User: The target is an Mth938-like domain-containing protein, or possibly one domain of it, and the binder is an antibody Fv.

Target: MAVPKIDSYHFGMIVIDGRPYLRDVIIYPDRVEGKWWREEGHSVAPADVWEVLQSPPEVLVIGQGSAGRMEVPDETRQRLRQAGIEVIAEPTARACETYHRLCEKRRVVAALHLTC

Starting antibody: VH: EVQLVESGGGLVQPGGSLRLSCAASGFTFELWPMHWVRQAPGKGLEWVAGILPLLEETYYADSVKGRFTISADTSKNTAYLQMNSLRAEDTAVYYCARDHPFSPGAMAYWGQGTLVTVSS VL: DIQMTQSPSSLSASVGDRVTITCRASQDIGGSLAWYQQKPGKAPKLLISWADILESGVPSRFSGSGSGTDFTLTISSLQPEDFATYYCQQVYSPPWTFGQGTKVEIK

The two are predicted to dock like this:
């Protein structure tokens, strides 16, 4: 079973396995969740990554939006680290490149904010 | 193999119109932003216009807004630049280009360019 | 609009030289910068994205660095095929603006 492949990212749109997504996404090793919703639009709380915490990957790549404005608070980082997860938080286009480099080598989840 | 081929350049008088075409192949055309970038003789690069064909979203540089129209025909895998009210300062080689997959706005593929000369 | 200023406008160098070209943005653009090479009569070729990521097929003698407002393209050992004009481009926000170019000539 092949992991999902990001073909491209542009402001407000990501193409994964040839399919465009227009809302924030989480890419799991075996599926894409096309409707990643957060209580605070520019902040990631532990609840926003609850499924990641229940089935921890080696790496969680967080796309912080096109300008990197979405915050990953210390509480969330601590919870992820306690679960043994390496966190890489970057502007979303850079995060897509990081996912592309890692996704076949490690068990990686990517949570990507597509806009500001 | 990604290929972009521009056509439609030529000599035109000030105030005239010209339509440029960019024939694309080797990728799923509607999913990729396409751009026109121009270069006046002996000068640098200037982004002119862009389109994301799937969403029919268009955007323009201020220098051409209201005079130029970018469009796409997905059935022909072709982007167009309609240039109206041409001025001498529009004289340039016009390139079409496609975005980089992971750096929006960076242009990973370019055509060969087509020359537009606006002169009396 | 974000203005990009390259320096120098031109330089002369010999094969084997280390060449450094700088690019300054009029505001903080993070790492959202691309570098291009253009030879006479040819389209530009993308060399570097994200300020420091080499594009496929670009020789390892090319490197980019910088963040914020100040960026550098370095050619560690200039080769005959590297004589060209180089452009930086900000990709932080439209309009996608380019620097004025730096012409690298043989000494």
């Amino acid at each position: 079973m092949a992991v999902p492949k990001i073909d491209s990212y542009h402001f407000g749109m990501i193409v994964i396995d040839g399919r465009p997504y227009l809302r924030d996404v989480i890419i799991y090793p075996d599926r894409v969740e096309g409707k990643w919703w957060r209580e605070e639009g520019h902040s990631v709380a532990p609840a926003d990554v609850w499924e990641v915490l229940q089935s921890p990957p080696e790496v969680l790549v967080i796309g912080q939006g096109s300008a990197g404005r979405m915050e990953v608070p210390d509480e969330t980082r601590q919870r992820l680290r306690q679960a043994g997860i390496e966190v890489i938080a970057e502007p979303t286009a850079r995060a897509c490149e990081t996912y592309h480099r890692l996704c076949e080598k490690r068990r990686v989840v990517a949570a990507l904010h597509l806009t500001c | 193999e990604v290929q972009l081929v521009e056509s439609g350049g030529g000599l035109v008088q000030p105030g005239g119109s010209l339509r440029l075409s960019c024939a694309a192949s080797g990728f799923t055309f509607e999913l990729w932003p396409m751009h026109w970038v121009r270069q006046a003789p002996g000068k640098g690069l200037e982004w002119v216009a862009g389109i994301l064909p799937l969403l029919e979203e268009t955007y323009y540089a201020d220098s051409v807004k209201g005079r130029f129209t970018i469009s796409a025909d997905t059935s022909k895998n072709t982007a167009y630049l309609q240039m109206n009210s041409l001025r001498a300062e529009d004289t340039a080689v016009y390139y079409c280009a496609r975005d980089h997959p992971f750096s929006p706005g960076a242009m990973a593929y370019w055509g060969q360019g087509t020359l537009v000369t606006v002169s009396s | 609009d974000i203005q990009m200023t390259q320096s120098p406008s031109s330089l002369s160098a010999s094969v084997g030289d280390r060449v450094t070209i700088t690019c300054r943005a009029s505001q903080d653009i993070g790492g959202s910068l691309a570098w291009y090479q253009q030879k006479p009569g040819k389209a530009p070729k993308l060399l570097i994205s994200w300020a420091d990521i080499l594009e496929s097929g670009v020789p390892s003698r090319f490197s980019g660095s910088g963040s914020g407002t100040d960026f550098t393209l370095t050619i560690s050992s200039l080769q005959p095929e590297d004589f060209a004009t180089y452009y930086c481009q900000q990709v932080y926000s439209p309009p996608w603006t380019f620097g004025q170019g730096t012409k690298v000539e043989i000494k």

What does the site look like?

Reply: It spans strand residues Asp7 to His10, Met13, Val15 and Pro20, loop residues including Ile6 and Leu22, and a helical face from Ala93 to Arg101. Antibody residues are marked HC (heavy chain) or LC (light chain) and numbered sequentially along each; unmarked residues are the target's. All structures and binding effects here are computed rather than measured, and may be mistaken.

User: What does HC L54F do to the starting design?

Reply: Predicted affinity is higher, so this becomes the running best. In CDR-H2, the leucine rests only on Pro20, while phenylalanine also reaches Met13 and Leu22. The broader ring probably covers more of this hydrophobic patch.

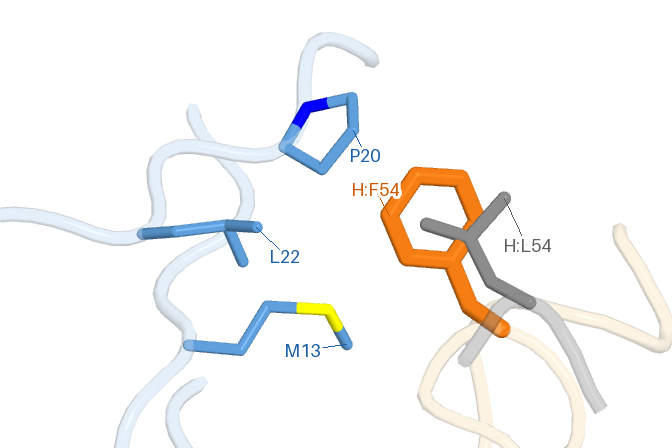
HC L54F beside Met13, Pro20 and Leu22, with the old side chain gray, the new one orange and target residues blue. Only one of the repeated predictions is pictured each time, with dashes for its possible hydrogen bonds; a bond that most other predictions lack is treated as absent in the text.

User: And HC P104Q?

Reply: The modelled interaction gets weaker, and the proline stays. From CDR-H3 it lies against Tyr9, His10 and Ala93, whereas glutamine keeps only His10. A flexible polar side chain seems to fit less well between strand and helix, despite a new backbone hydrogen bond from HC His100 to His10.

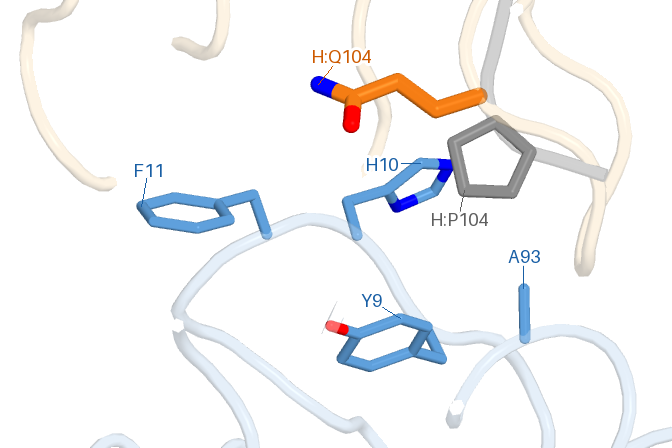
HC P104Q with Tyr9, His10 and Ala93.

User: What about HC F102R, in the same loop?

Reply: It is predicted to diminish binding sharply and is not kept. Phenylalanine sits among Ile6, Cys96, Glu97 and His100. Arginine forms a salt bridge with Glu97 but loses Ile6, and HC Asp99 lets go of His10. The charge pair apparently cannot replace the ring's packing.

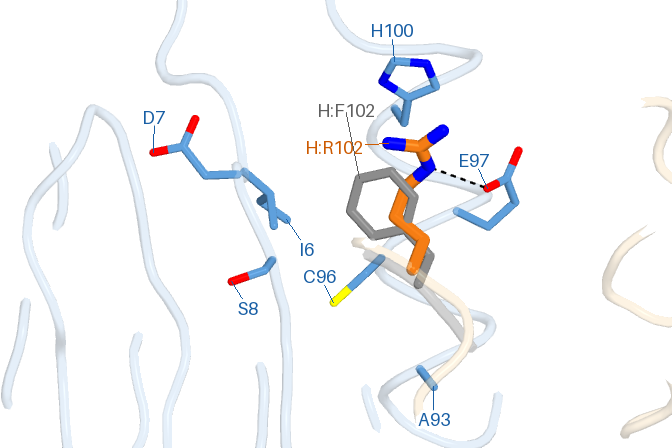
HC F102R among Ile6, Cys96, Glu97 and His100.

User: How does HC L55Y/P101I/F102L fare?

Reply: Predicted affinity is much lower, so the running best stands. The original residues touch Met13 and Leu22, pair with the Tyr9 backbone, and fill the space beside Ile6, respectively. Isoleucine could alter the loop shape that proline imposes, but the variant has no reliable placement to test that against.

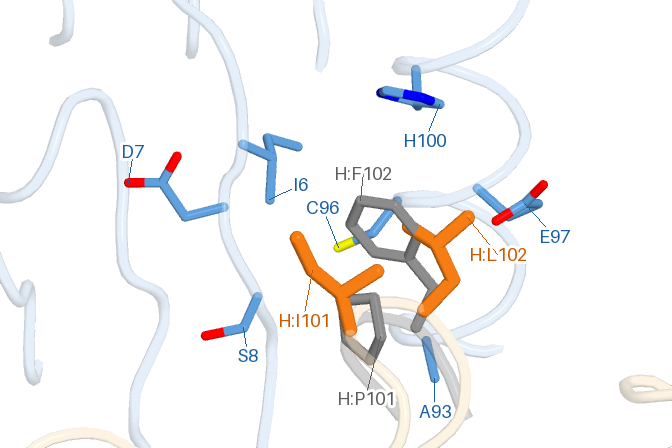
HC P101I/F102L laid onto the earlier pose, near Ile6, Ser8 and His100.

User: What comes of HC L31K/F54V with LC D52Y?

Reply: The modelled interaction gets far weaker, and the design is dropped. HC Leu31, in CDR-H1, and HC Phe54 both cover the patch around Pro20, while LC Asp52 only grazes Arg94. Adding charge and removing bulk at that patch may be costly, though the new contacts are too uncertain to read.

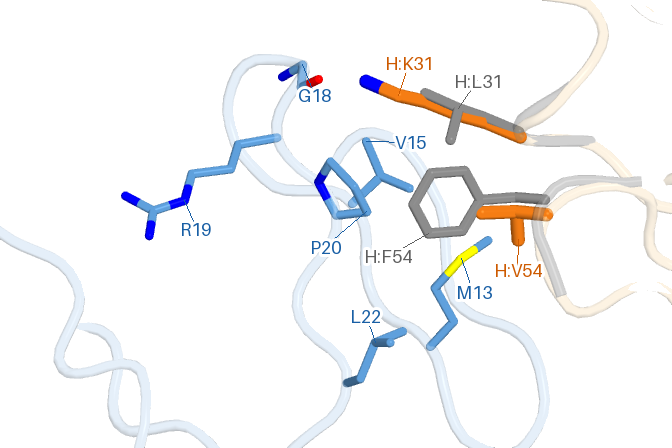
HC L31K/F54V laid onto the earlier pose, near Met13, Val15, Pro20 and Leu22.

User: Next is HC L55T/H100F with LC I53Y.

Reply: This is predicted to diminish binding greatly, and nothing carries forward. Beforehand, HC Leu55 meets Met13 and Leu22, HC His100 brushes His10, and LC Ile53 leans on Glu97. Threonine offers less hydrophobic surface, but with no dependable pose the cause remains open.

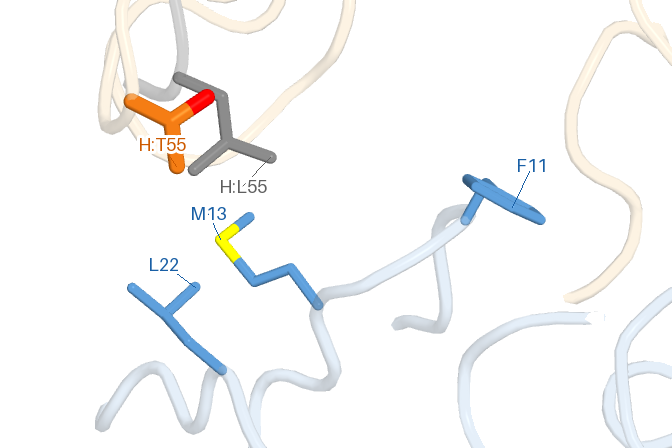
HC L55T near Met13 and Leu22.

User: What does HC D99E do?

Reply: It is predicted to boost binding and joins the running best. Both acidic CDR-H3 side chains touch His10 and hydrogen-bond to it. Glutamate's extra reach may ease the geometry, but the contacts themselves don't explain the gain.

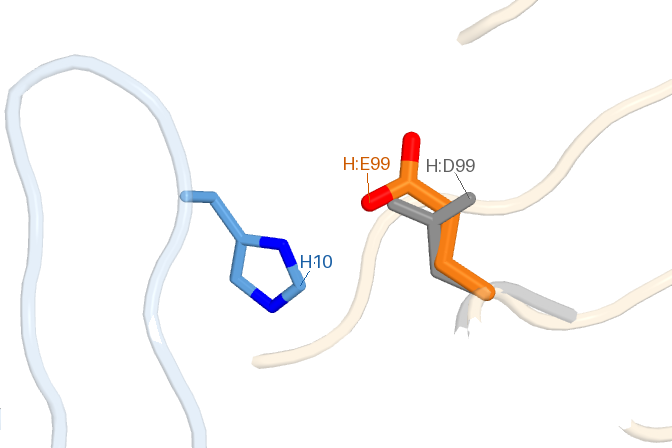
HC D99E next to His10.

User: And HC L31S/L52Y/L55F?

Reply: Predicted affinity is far lower, so these are left behind. Serine gives up Val15 and Pro20, tyrosine adds His10 to its Met13 contact, and phenylalanine trades Met13 and Leu22 for Gly12. HC Phe54 also leaves Pro20. Together they seem to uncover much of the hydrophobic patch.

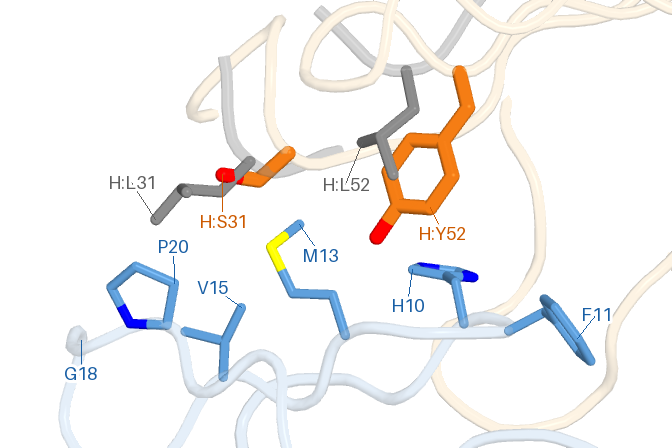
HC L31S/L52Y with His10, Met13, Val15 and Pro20.

User: How about HC H100M/F102A with LC I53V?

Reply: The modelled interaction is much weaker, and the running best holds. Alanine keeps Ile6 and His100 and bonds to the Asp7 backbone, but loses Cys96 and Glu97. Valine also leaves Glu97, methionine merely skims Asp7, and HC Pro101 loses its backbone bond with Tyr9. The smaller side chains probably loosen the hold on the helix.

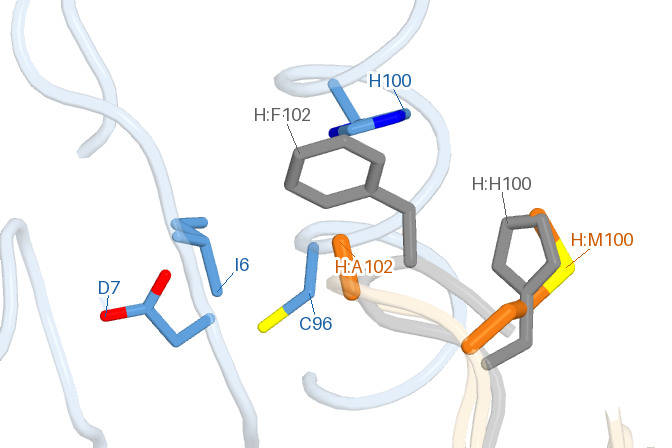
HC H100M/F102A near Ile6, Asp7, Cys96 and His100, with the old binder laid onto the new pose.

User: What happens with HC L31R/F54M/P104G?

Reply: The set is predicted to diminish binding heavily and is discarded. Arginine finds no lasting partner in place of Val15 and Pro20, methionine touches only Val15, and glycine loses Ala93 and hardly reaches Tyr9. The antibody shifts, gaining a salt bridge from LC Asp28 to Arg69 while HC Phe102 leaves Cys96 and Glu97. Lost packing at several points may explain the move.

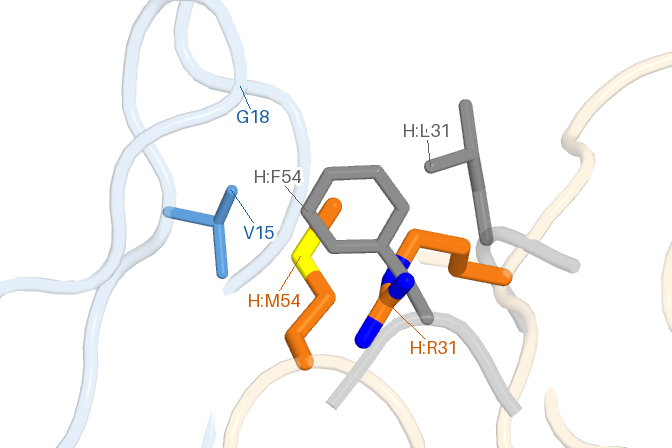
HC L31R/F54M near Val15 and Gly18, with the old binder laid onto the new pose.

User: What about HC A108D?

Reply: Predicted affinity is lower, and alanine stays in this design round. Neither residue steadily touches the target, but HC Pro104 loses Tyr9, which suggests an indirect effect on CDR-H3.

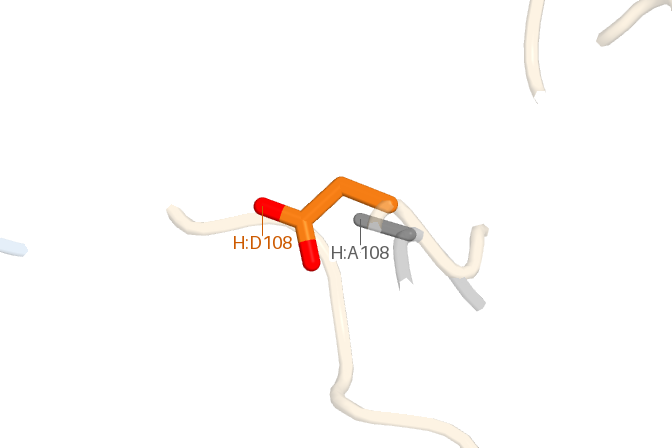
HC A108D, with no target residue close enough to draw.

User: And HC L55Y/F102Y with LC I53D?

Reply: The modelled interaction gets considerably weaker, so none is adopted. HC Tyr55 retains Met13 and Leu22. HC Tyr102 hydrogen-bonds to His100 and the backbone of Ile6 and Asp7, but loses Cys96 and Glu97. LC Asp53 pairs with Arg94 yet sits near the like-charged Glu97. Repulsion and lost helix packing may outweigh the new polar bonds.

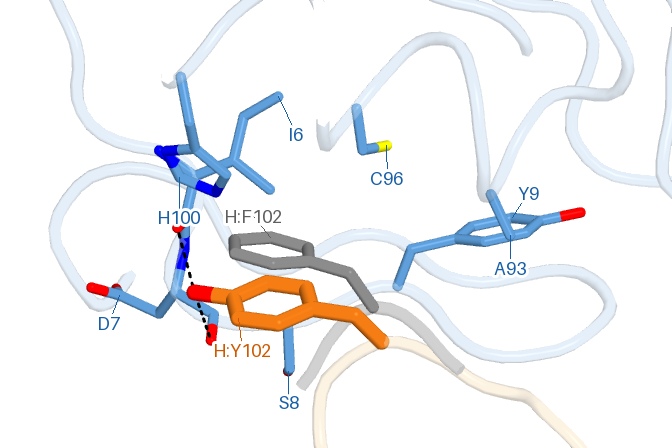
HC F102Y among Ile6, Asp7, Cys96 and His100.

User: What does HC F102R do now that HC Glu99 is present?

Reply: Again predicted affinity is much lower, and phenylalanine remains. Arginine bridges to Glu97 while losing Ile6 and Asp7. This time no His10 contact is lost, which points more directly to the missing ring.

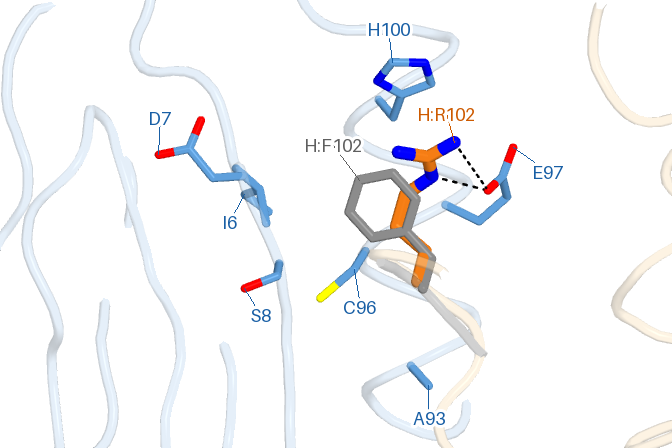
HC F102R with Ile6, Asp7, Glu97 and His100.

User: How does HC L31F/P33T with LC D52S fare?

Reply: The modelled interaction gets stronger, and all three enter the running best. Phenylalanine keeps Val15 and Pro20, and threonine replaces proline's packing on His10 with a hydrogen bond. Serine drops a marginal contact with Arg94, and HC Leu55 loses Leu22. The larger ring and the new bond could each help, but their shares can't be separated.

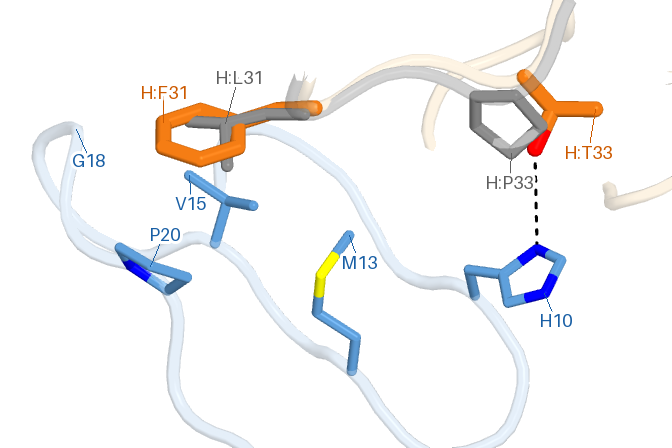
HC L31F/P33T beside His10, Val15 and Pro20.

User: Then HC F31T/F54W/P101Y?

Reply: It is predicted to diminish binding severely and goes no further. It replaces both phenylalanines around Pro20 and the proline that pairs with Tyr9. Threonine may be too small and the new rings too bulky, but no trustworthy pose emerges to show this.

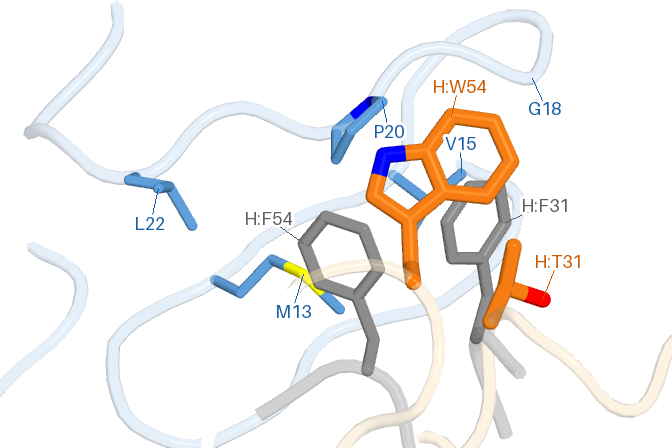
HC F31T/F54W near Met13, Val15 and Pro20.

User: And HC F31Y alone?

Reply: Predicted affinity is essentially unchanged, so phenylalanine stays. Tyrosine keeps Val15 and Pro20 and adds Met13. The shared ring probably does the work, with the hydroxyl merely tolerated.

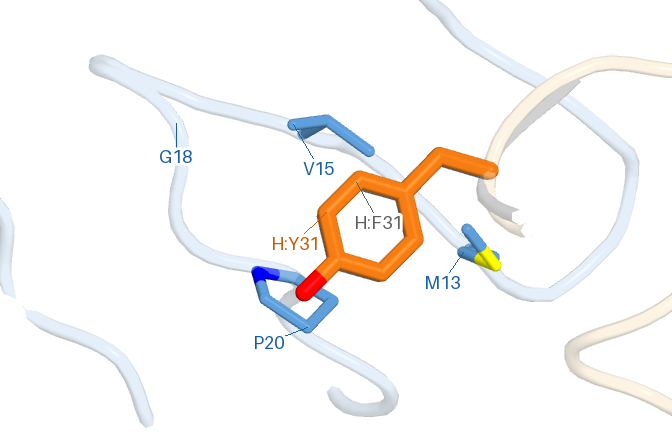
HC F31Y with Met13, Val15 and Pro20.

User: What about HC E57N/A108D with LC Y92H?

Reply: This is predicted to boost binding and becomes the running best. Asparagine gives up glutamate's hydrogen bond to His10, and the other two positions have no stable contact before or after. Elsewhere, HC Phe31 gains a backbone hydrogen bond to Ser8 and HC Trp32 reaches Asp7, so the benefit may be indirect. HC A108D alone lowered predicted affinity in an earlier design, and no single mutation can be credited here.

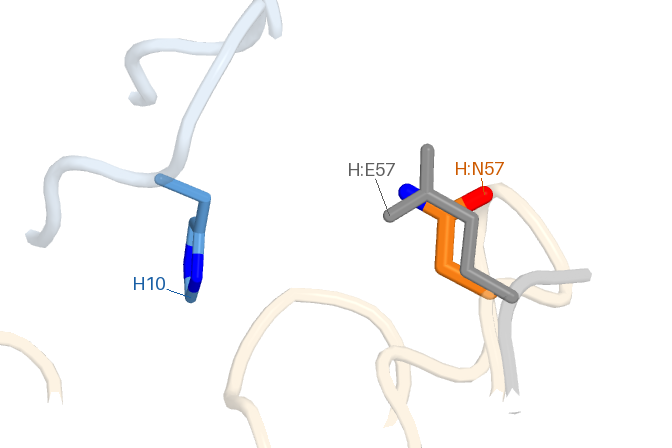
HC E57N near His10.

User: Which design is best overall?

Reply: That last one, carrying HC L31F/P33T/L54F/E57N/D99E/A108D and LC D52S/Y92H. Its predicted affinity is far higher than the starting design's, and its interface is confidently modelled.

Final antibody: VH: EVQLVESGGGLVQPGGSLRLSCAASGFTFEFWTMHWVRQAPGKGLEWVAGILPFLENTYYADSVKGRFTISADTSKNTAYLQMNSLRAEDTAVYYCAREHPFSPGAMDYWGQGTLVTVSS VL: DIQMTQSPSSLSASVGDRVTITCRASQDIGGSLAWYQQKPGKAPKLLISWASILESGVPSRFSGSGSGTDFTLTISSLQPEDFATYYCQQVHSPPWTFGQGTKVEIK

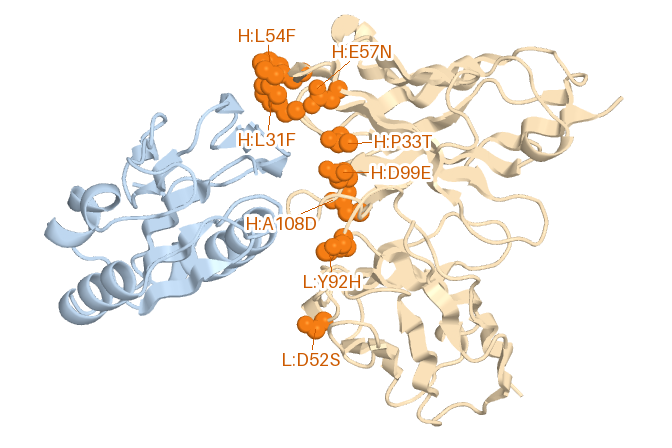
The final complex, with the target pale blue, the binder pale orange and side chains that differ from the start as orange spheres.

User: So what does this target want from a binder?

Reply: The predictions favor hydrophobic cover over Met13, Val15 and Pro20, from HC Phe54, an aromatic ring at HC 31, and leucines at HC 52 and 55. They favor HC Phe102 spanning Ile6 and the helix, flanked by HC Pro101 pairing with the Tyr9 backbone and HC Pro104 against Ala93. HC Trp32 lies along Asp7 and Ser8, while LC Trp50 and LC Ile53 cover the helix around Arg94.

Near His10, they favor a hydrogen-bonding threonine at HC 33 and glutamate over aspartate at HC 99, although that glutamate's contact is not evident in the final model.

The clearest things to avoid are arginine at HC 102 and glutamine at HC 104. Small or charged residues over the hydrophobic patch and an acid beside Glu97 also look unfavorable, though they appear only in combinations. Here, a new salt bridge or hydrogen bond is not predicted to make up for losing the packing of HC Phe102.